A binder for the HicB-like antitoxin, a protein from a bacterial toxin-antitoxin system, faced a problem of mixed chemistry. The site on this target, which may be one domain of a larger protein, set leucine, isoleucine and tryptophan side chains beside lysine and arginine, and ran from β-strands out into loops. A partner had to cover nonpolar surface while compensating any polar group that it cut off from water. The binder was a nanobody of 123 residues. All structures and outcomes were computed rather than measured, so every effect on binding is a prediction.

Target sequence: MSPKTLRLGYVSLPFDKIMNMIYWKSDKFWLGRFIEHPDIMTQGETIEELEKNLKDAFEVFLIYSITTR

Starting nanobody: QVQLQESGGGLVQAGSSLRLACAATGSTDSISLMGWYRQAPGKQRGMVAIIINDGTTDYADSVKGRFTISRDNAKNTVYLQMNSLKPEDTATYYCHALVVDDGSSYADGADYWGQGTQVTVSS

Predicted starting complex, target first:
Amino acid sequence: MSPKTLRLGYVSLPFDKIMNMIYWKSDKFWLGRFIEHPDIMTQGETIEELEKNLKDAFEVFLIYSITTR
Amino acid sequence: QVQLQESGGGLVQAGSSLRLACAATGSTDSISLMGWYRQAPGKQRGMVAIIINDGTTDYADSVKGRFTISRDNAKNTVYLQMNSLKPEDTATYYCHALVVDDGSSYADGADYWGQGTQVTVSS
């Protein structure tokens, strides 16, 4: 099996923060994850949708981390 | 399956250099990305450097200009050259590999981690 060609991209987050993502096409979806938080992974039908979904997942992760202490 | 073995860690004085190595064995043709992460006590694990199979690299801001990631494809080994070391670089350094291939078994990606190697930088 040949490895997929990964792409390096960026996700704009609140408060002018930018976070790096790696992403690739799998079948009909773009899959992606943050480099800094590789456990945050999601998908989208477009790269734009993937970016939005990664942003949403990061915000949920932050809320969960704060509220479960 | 991929196995990762780190080496090259140690105790050094600030301003010194170290070179970490990570040897990959097993199904290494499927590796799409390799990298180095580090974790200091009381902190979350953070990215230090990555190298993608097309040669693209990226670095954490705190190490840019001081650290260089490189790959020896013939040996399936990734290196981290660490120059101008600071006490703030003290951490356990982990090798990471991400496998994403054309087969359905790895479409979502599989992560492999080494056991870690300690780097301690004294002032």

Residues are numbered sequentially along each chain, without an antibody numbering scheme. Substitutions were always in the nanobody, and each candidate was built from and compared with the incumbent, the best design up to that point.

In the starting model, the nanobody's CDR1 and CDR2 loops lay against the target's Leu6, Leu8 and Ile22, while its framework met the target's Ile35. CDR3 made backbone hydrogen bonds along the target's N-terminal segment and formed salt bridges from Asp102 to the target's Lys4 and from Asp111 to the target's Arg33.

The first candidate changed Gly103 and Asp108, both in CDR3, to Trp, and predicted binding was essentially unchanged. The original residues had only grazed the target. Trp103 now rested on the target's Met1 and Trp108 on its Leu31, Met41 and Thr42, while the nanobody's Asn53 lost a hydrogen bond to the target's Lys4 backbone. The added bulk brought no net benefit, and the starting design remained the incumbent.

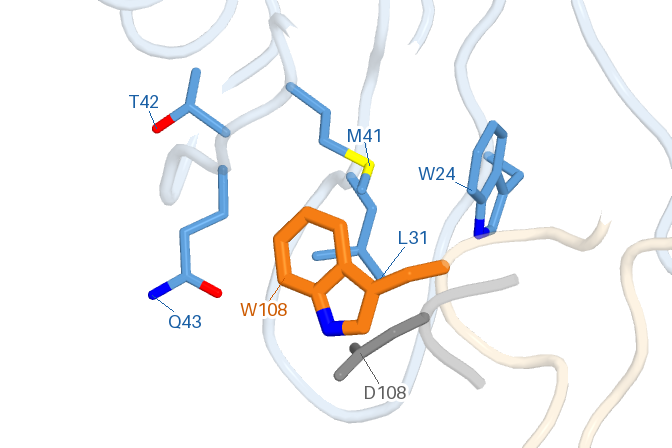
Asp108 to Trp, with the old side chain in gray, the new one in orange, and target residues including Leu31, Met41 and Thr42 in blue. Only one of the repeated predictions is pictured each time, with dashes for its possible hydrogen bonds; the discussion ignores those that don't recur across predictions.

Ser32 to Asp in CDR1, paired with Asp111 to Glu in CDR3, came out behind in the prediction. Asp32 kept the serine's contact with the target's Leu6 and added a salt bridge to Lys4, and Glu111 still paired with the target's Arg33. However, the pose shifted, and the nanobody's Tyr37 and Asn53 lost their hydrogen bonds to the target backbone. The new ion pair apparently did not repay the disturbance.

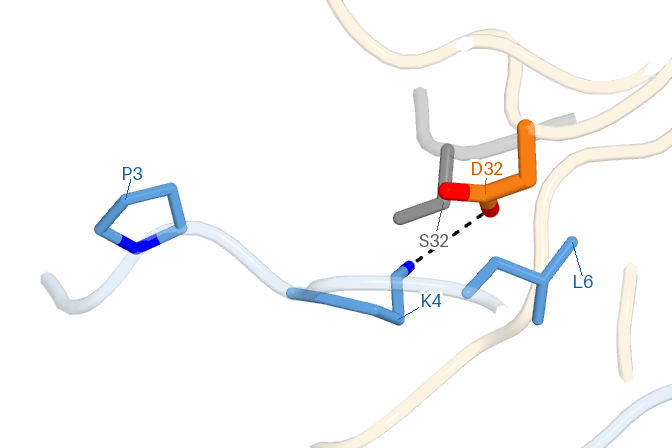
Ser32 to Asp, beside the target's Pro3, Lys4 and Leu6.

Asp101 to Asn, in CDR3, was predicted to weaken binding. The aspartate had leaned on the target's Met1, whereas the asparagine merely brushed Lys4. Further along the loop, Ala107 lost its backbone hydrogen bond to the target's Trp24. Although acid and amide are nearly the same shape, the exchange may have altered how the loop sat.

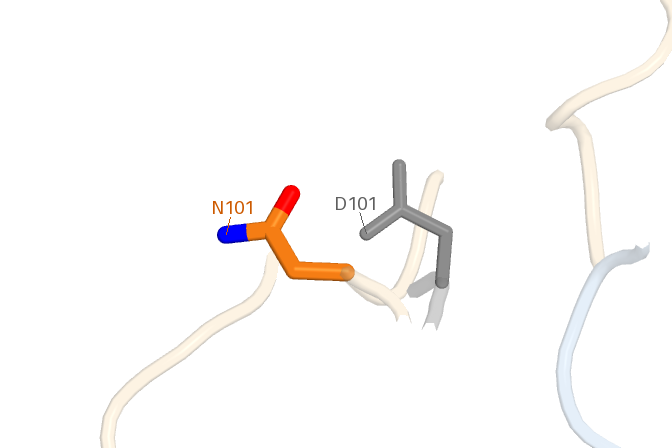
Asp101 to Asn, with the old binder laid onto the new pose and no target residue close enough to draw.

Changing Ala107 to Ser, also in CDR3, left predicted binding about level. The backbone hydrogen bond to the target's Trp24 disappeared, and the serine made only glancing contact with Trp24 and Leu31. This suggested that the bond contributed little by itself, and the incumbent stayed.

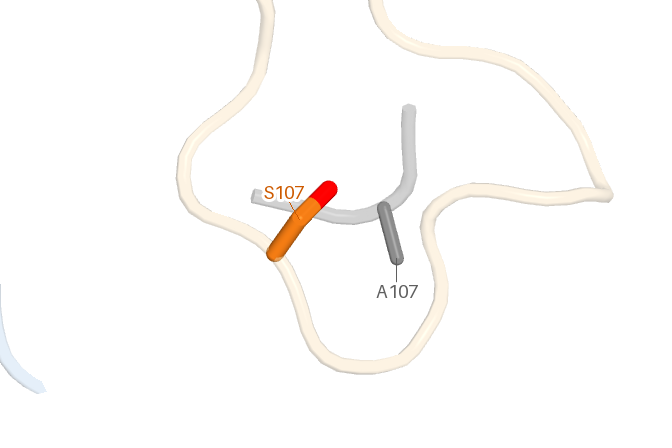
Ala107 to Ser, with the old binder laid onto the new pose and no target residue within drawing range.

Ala107 to Gln likewise made no appreciable difference in the prediction and was not kept. Glutamine preserved the backbone bond to the target's Trp24 and added a hydrogen bond to Ser26. An exposed hydrogen bond often just replaces one to water, which may explain the position's indifference.

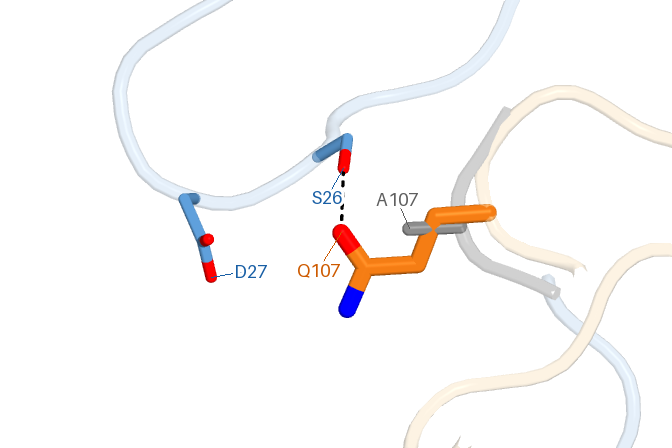
Ala107 to Gln, near the target's Ser26 and Asp27.

A candidate combining Ile50 to Ser in CDR2 with Asp108 to Ser in CDR3 was a predicted loss. No reliable pose emerged, so the new contacts could not be read. Ile50 had covered the target's Ile35, while Asp108 had scarcely reached the target. Loss of nonpolar cover was the likelier cause, although the substitutions were not separated.

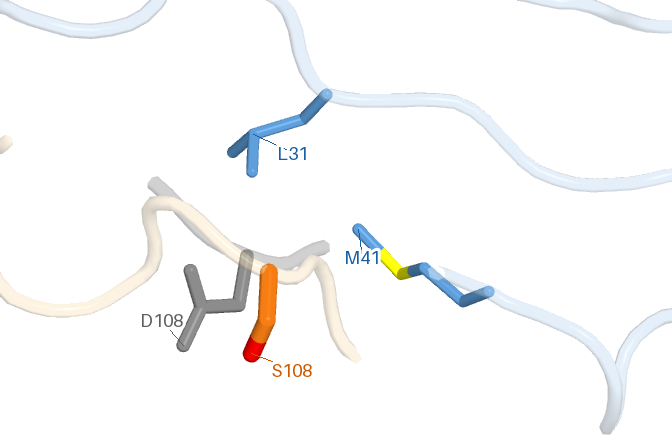
Asp108 to Ser, near the target's Leu31 and Met41.

With Ile50 to Met and Thr56 to Trp, both in CDR2, predicted binding was reduced. Again the model settled on no trustworthy arrangement. Flexible methionine might have fitted the target's Ile35 less well than branched isoleucine, or tryptophan might have been too large where threonine had only skimmed the target's Leu8.

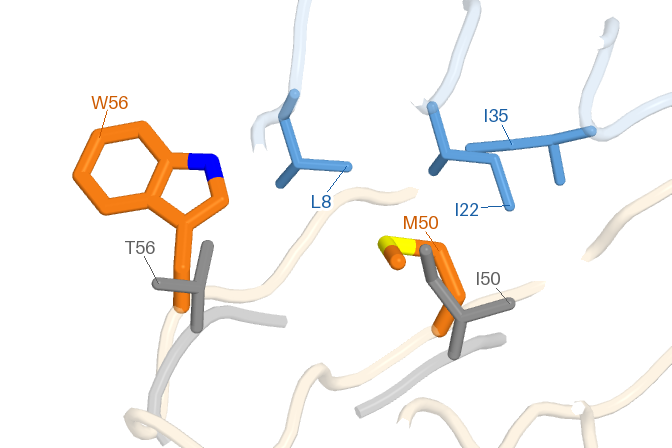
Ile50 to Met and Thr56 to Trp, with the target's Leu8, Ile22 and Ile35.

Asp58 to Asn, in CDR2, came out ahead in the prediction and became the incumbent. Both residues hydrogen-bonded to the target's Asn20. Contact with the target's Leu8 lapsed, as did the bond from the nanobody's Asn53 to the Lys4 backbone, so added contacts could not explain the gain. A neutral amide was plausibly cheaper to strip of water than a carboxylate beside this nonpolar patch.

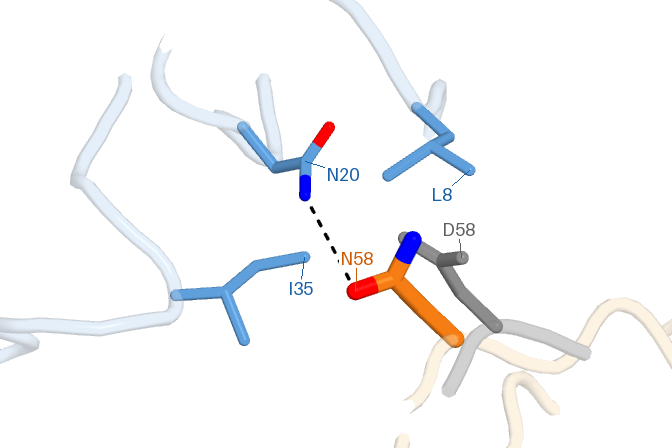
Asp58 to Asn, among the target's Leu8, Asn20 and Ile35.

The next candidate carried Ser30 to Asp, Ile31 to Asn and Leu33 to Asn in CDR1, with Asp102 to Leu in CDR3, and was expected to hurt binding. Asp30 found no stable partner, and Asn31 bonded to the target's Lys4 backbone. Asn33 kept the leucine's contact with the target's Ile22 but lost Leu6. Leu102 traded the Lys4 salt bridge for packing against the target's Lys4, Thr5 and Trp24. The pose moved, and the nanobody's Val100 lost its backbone pairing with Lys4. Uncovering Leu6 and breaking that pairing probably outweighed the new contacts.

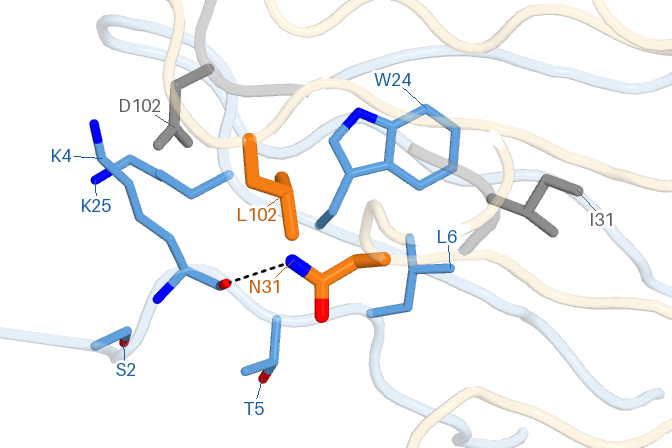
Asp102 to Leu and Ile31 to Asn, with target residues including Lys4, Thr5, Leu6 and Trp24.

Ile31 to Gln in CDR1, together with His96 to Gln, Leu98 to Gln and Asp111 to Gly in CDR3, fell far behind in the prediction. Gln31 reached the target's Lys4 backbone, while position 96 remained disengaged. Where Leu98 had lain against the target's Arg33, Gln98 hydrogen-bonded to it and to the Ile35 backbone, but Gly111 gave up the Arg33 salt bridge. In the shifted pose, the nanobody's Ser32 and Leu33 both left the target's Leu6. The new polar bonds seemed a poor exchange for the lost packing and ion pair.

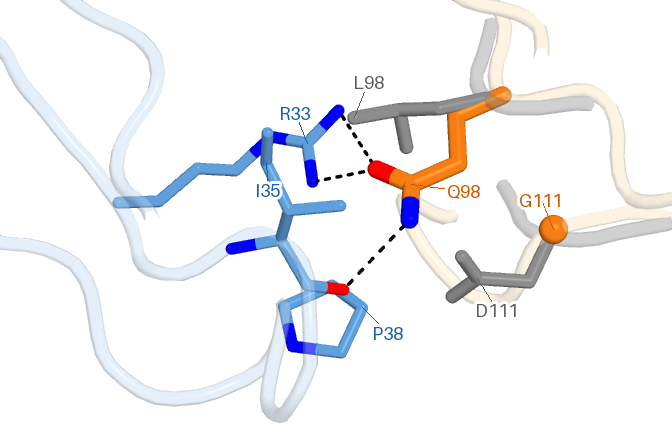
Leu98 to Gln and Asp111 to Gly near the target's Arg33, Ile35 and Pro38, with the old binder laid onto the new pose.

Leu98 to Phe and Asp111 to Asn, both in CDR3, were predicted to strengthen binding, and this candidate took over as the incumbent. The leucine had met only the target's Arg33, but the aromatic ring spanned Ile22, Trp24, Arg33 and Met41. Asn111 replaced the salt bridge with hydrogen bonds to the target's Arg33, Asp39 and Pro38 backbone. An amide can donate as well as accept, which suits such mixed neighbors.

The nanobody's Tyr37 and His96 also gained bonds to Arg33, and its Trp113 settled against Pro38, although Val100 lost touch with the target's Leu6. Fuller packing and a wider polar network may both have contributed, since neither substitution was tested alone.

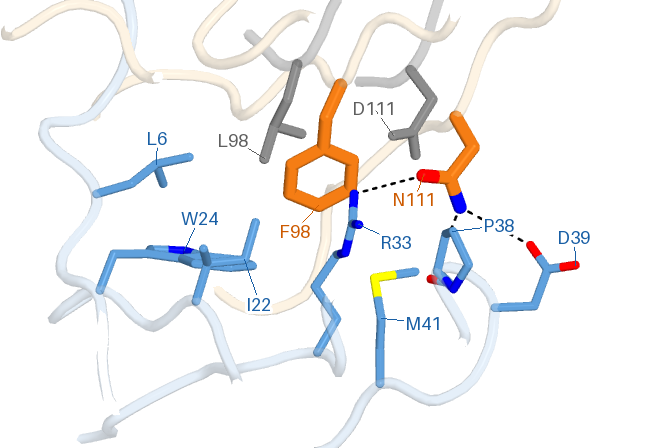
Leu98 to Phe and Asp111 to Asn, with target residues including Ile22, Trp24, Arg33, Pro38, Asp39 and Met41.

Ile52 to Leu, in CDR2, was neutral in the prediction and did not displace the incumbent. Either isomer rested on the target's Leu6, suggesting that this contact was insensitive to where the side chain branched.

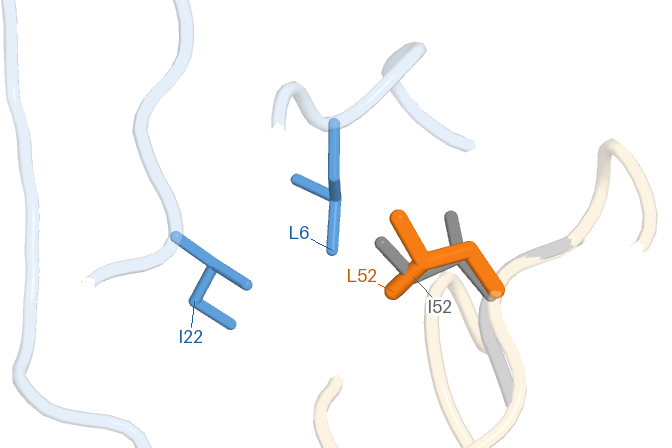
Ile52 to Leu, beside the target's Leu6 and Ile22.

Ile52 to Leu then reappeared with Asn58 to His in CDR2 and Tyr106 to Asp and Gly109 to Pro in CDR3. This was a predicted gain, and all four passed into the new incumbent. In the preceding incumbent, Asn58 had leaned on the target's Ile35; His58 covered both Ile35 and Leu8 and hydrogen-bonded to Asn20. Pro109 fitted against the target's Trp24 and Met41, where glycine had hardly made contact, and may also have stiffened the loop. The nanobody's Asn53 came to rest on the target's Pro3.

Leu52 still met the target's Leu6 and had been neutral alone, and Asp106 remained as marginal as the tyrosine. Histidine and proline were therefore the likeliest contributors, though neither was isolated.

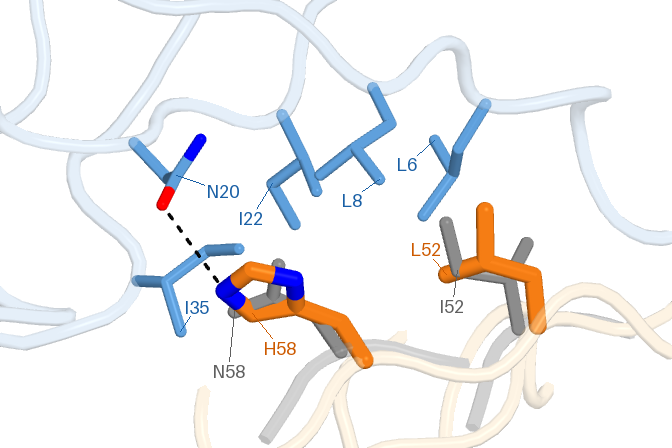
Asn58 to His and Ile52 to Leu, with the target's Leu6, Leu8, Asn20, Ile22 and Ile35.

After Val99 to Thr, in CDR3, predicted binding stood where it had been, and the incumbent was retained. Neither of these similarly shaped residues made lasting contact with the target, so the hydroxyl had no evident role.

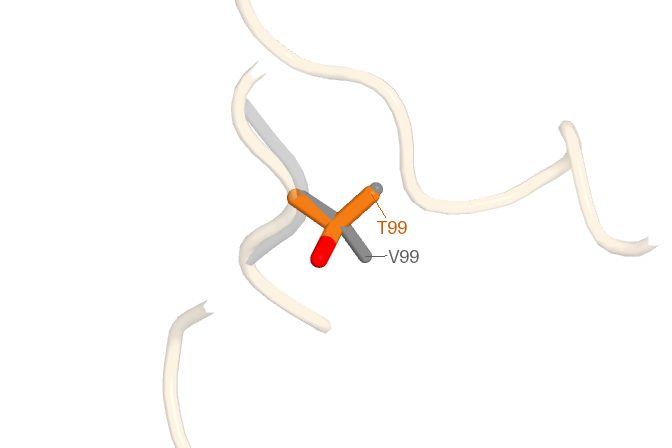
Val99 to Thr, with no target residue near enough to draw.

Asp29 to Asn in CDR1, combined with His96 to Lys, Phe98 to Pro and Asp102 to Tyr in CDR3, produced a large predicted loss. No dependable pose was obtained. Asp29 had been peripheral, but His96 had bonded to the target's Arg33, Phe98 had filled the surface around Trp24, and Asp102 had paired with Lys4. Placing lysine near arginine, replacing the aromatic ring with proline and removing an ion pair could each have contributed.

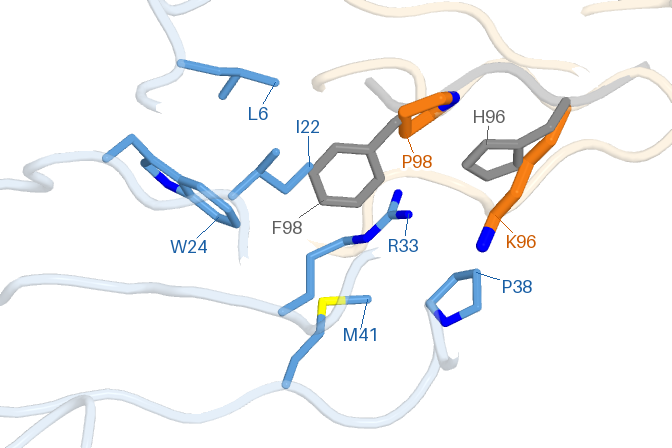
Phe98 to Pro and His96 to Lys, laid onto the earlier design's pose, with target residues including Ile22, Trp24, Arg33 and Met41.

Asp101 to Glu with Asp102 to Asn, in CDR3, left predicted binding much the same and was not adopted. Glu101 lost the contact with the target's Met1, and the nanobody's Asn53 left Pro3. Asn102 gave up the salt bridge but still lay against the target's Lys4 and kept the backbone hydrogen bond to Ser2. Backbone pairing may thus have mattered more here than the charge at 102.

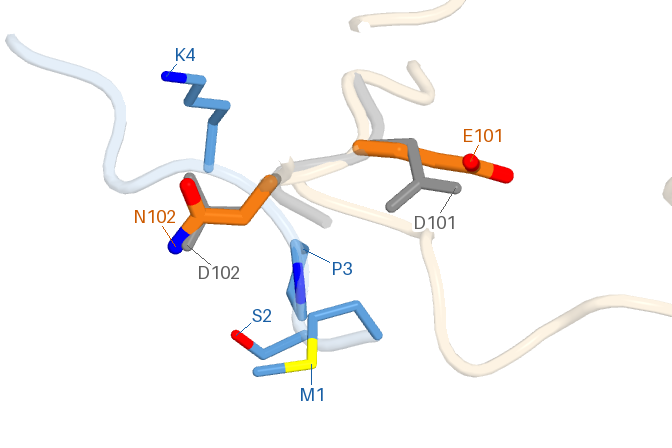
Asp102 to Asn and Asp101 to Glu, along the target's Met1, Ser2, Pro3 and Lys4.

The best design overall carried Leu52, His58, Phe98, Asp106, Pro109 and Asn111. It came out far ahead of the starting nanobody in the prediction, with a confidently modeled interface.

Final nanobody: QVQLQESGGGLVQAGSSLRLACAATGSTDSISLMGWYRQAPGKQRGMVAIILNDGTTHYADSVKGRFTISRDNAKNTVYLQMNSLKPEDTATYYCHAFVVDDGSSDADPANYWGQGTQVTVSS

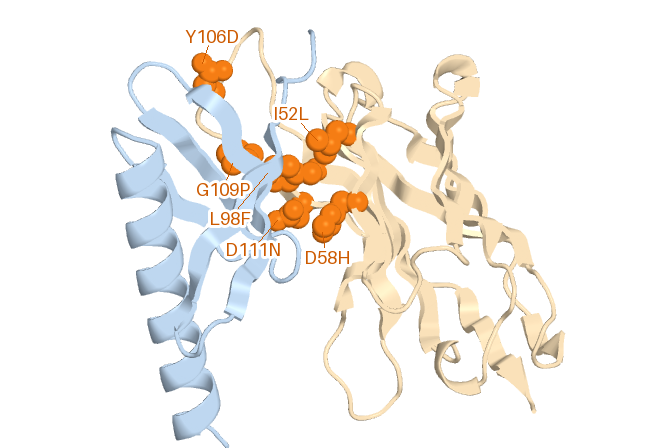
The whole final complex, with the target in pale blue, the binder in pale orange and side chains that differ from the start as orange spheres.

The predictions favored a binder that covered the target's nonpolar surface and met its polar groups largely with neutral partners. The preferred nanobody had an aromatic ring at 98 across the target's Leu6, Ile22, Trp24, Arg33 and Met41, with proline at 109 alongside. Aliphatic side chains at binder positions 33 and 52 covered Leu6, and those at 47 and 50 covered Ile35. Position 58 did better with Asn or His than with Asp opposite the target's Asn20. The binder's Asn111, Tyr37 and His96 surrounded Arg33 with hydrogen bonds, while its residues 100 and 102 paired with the target's N-terminal backbone.

The predictions argued against Asn at 101 and against combinations that made 33, 50 or 98 polar, put proline at 98, or displaced the binder from Leu6. Extra bulk at 103 and 108, an added hydrogen bond at 107 and a new salt bridge at 32 brought no predicted advantage in the candidates that carried them.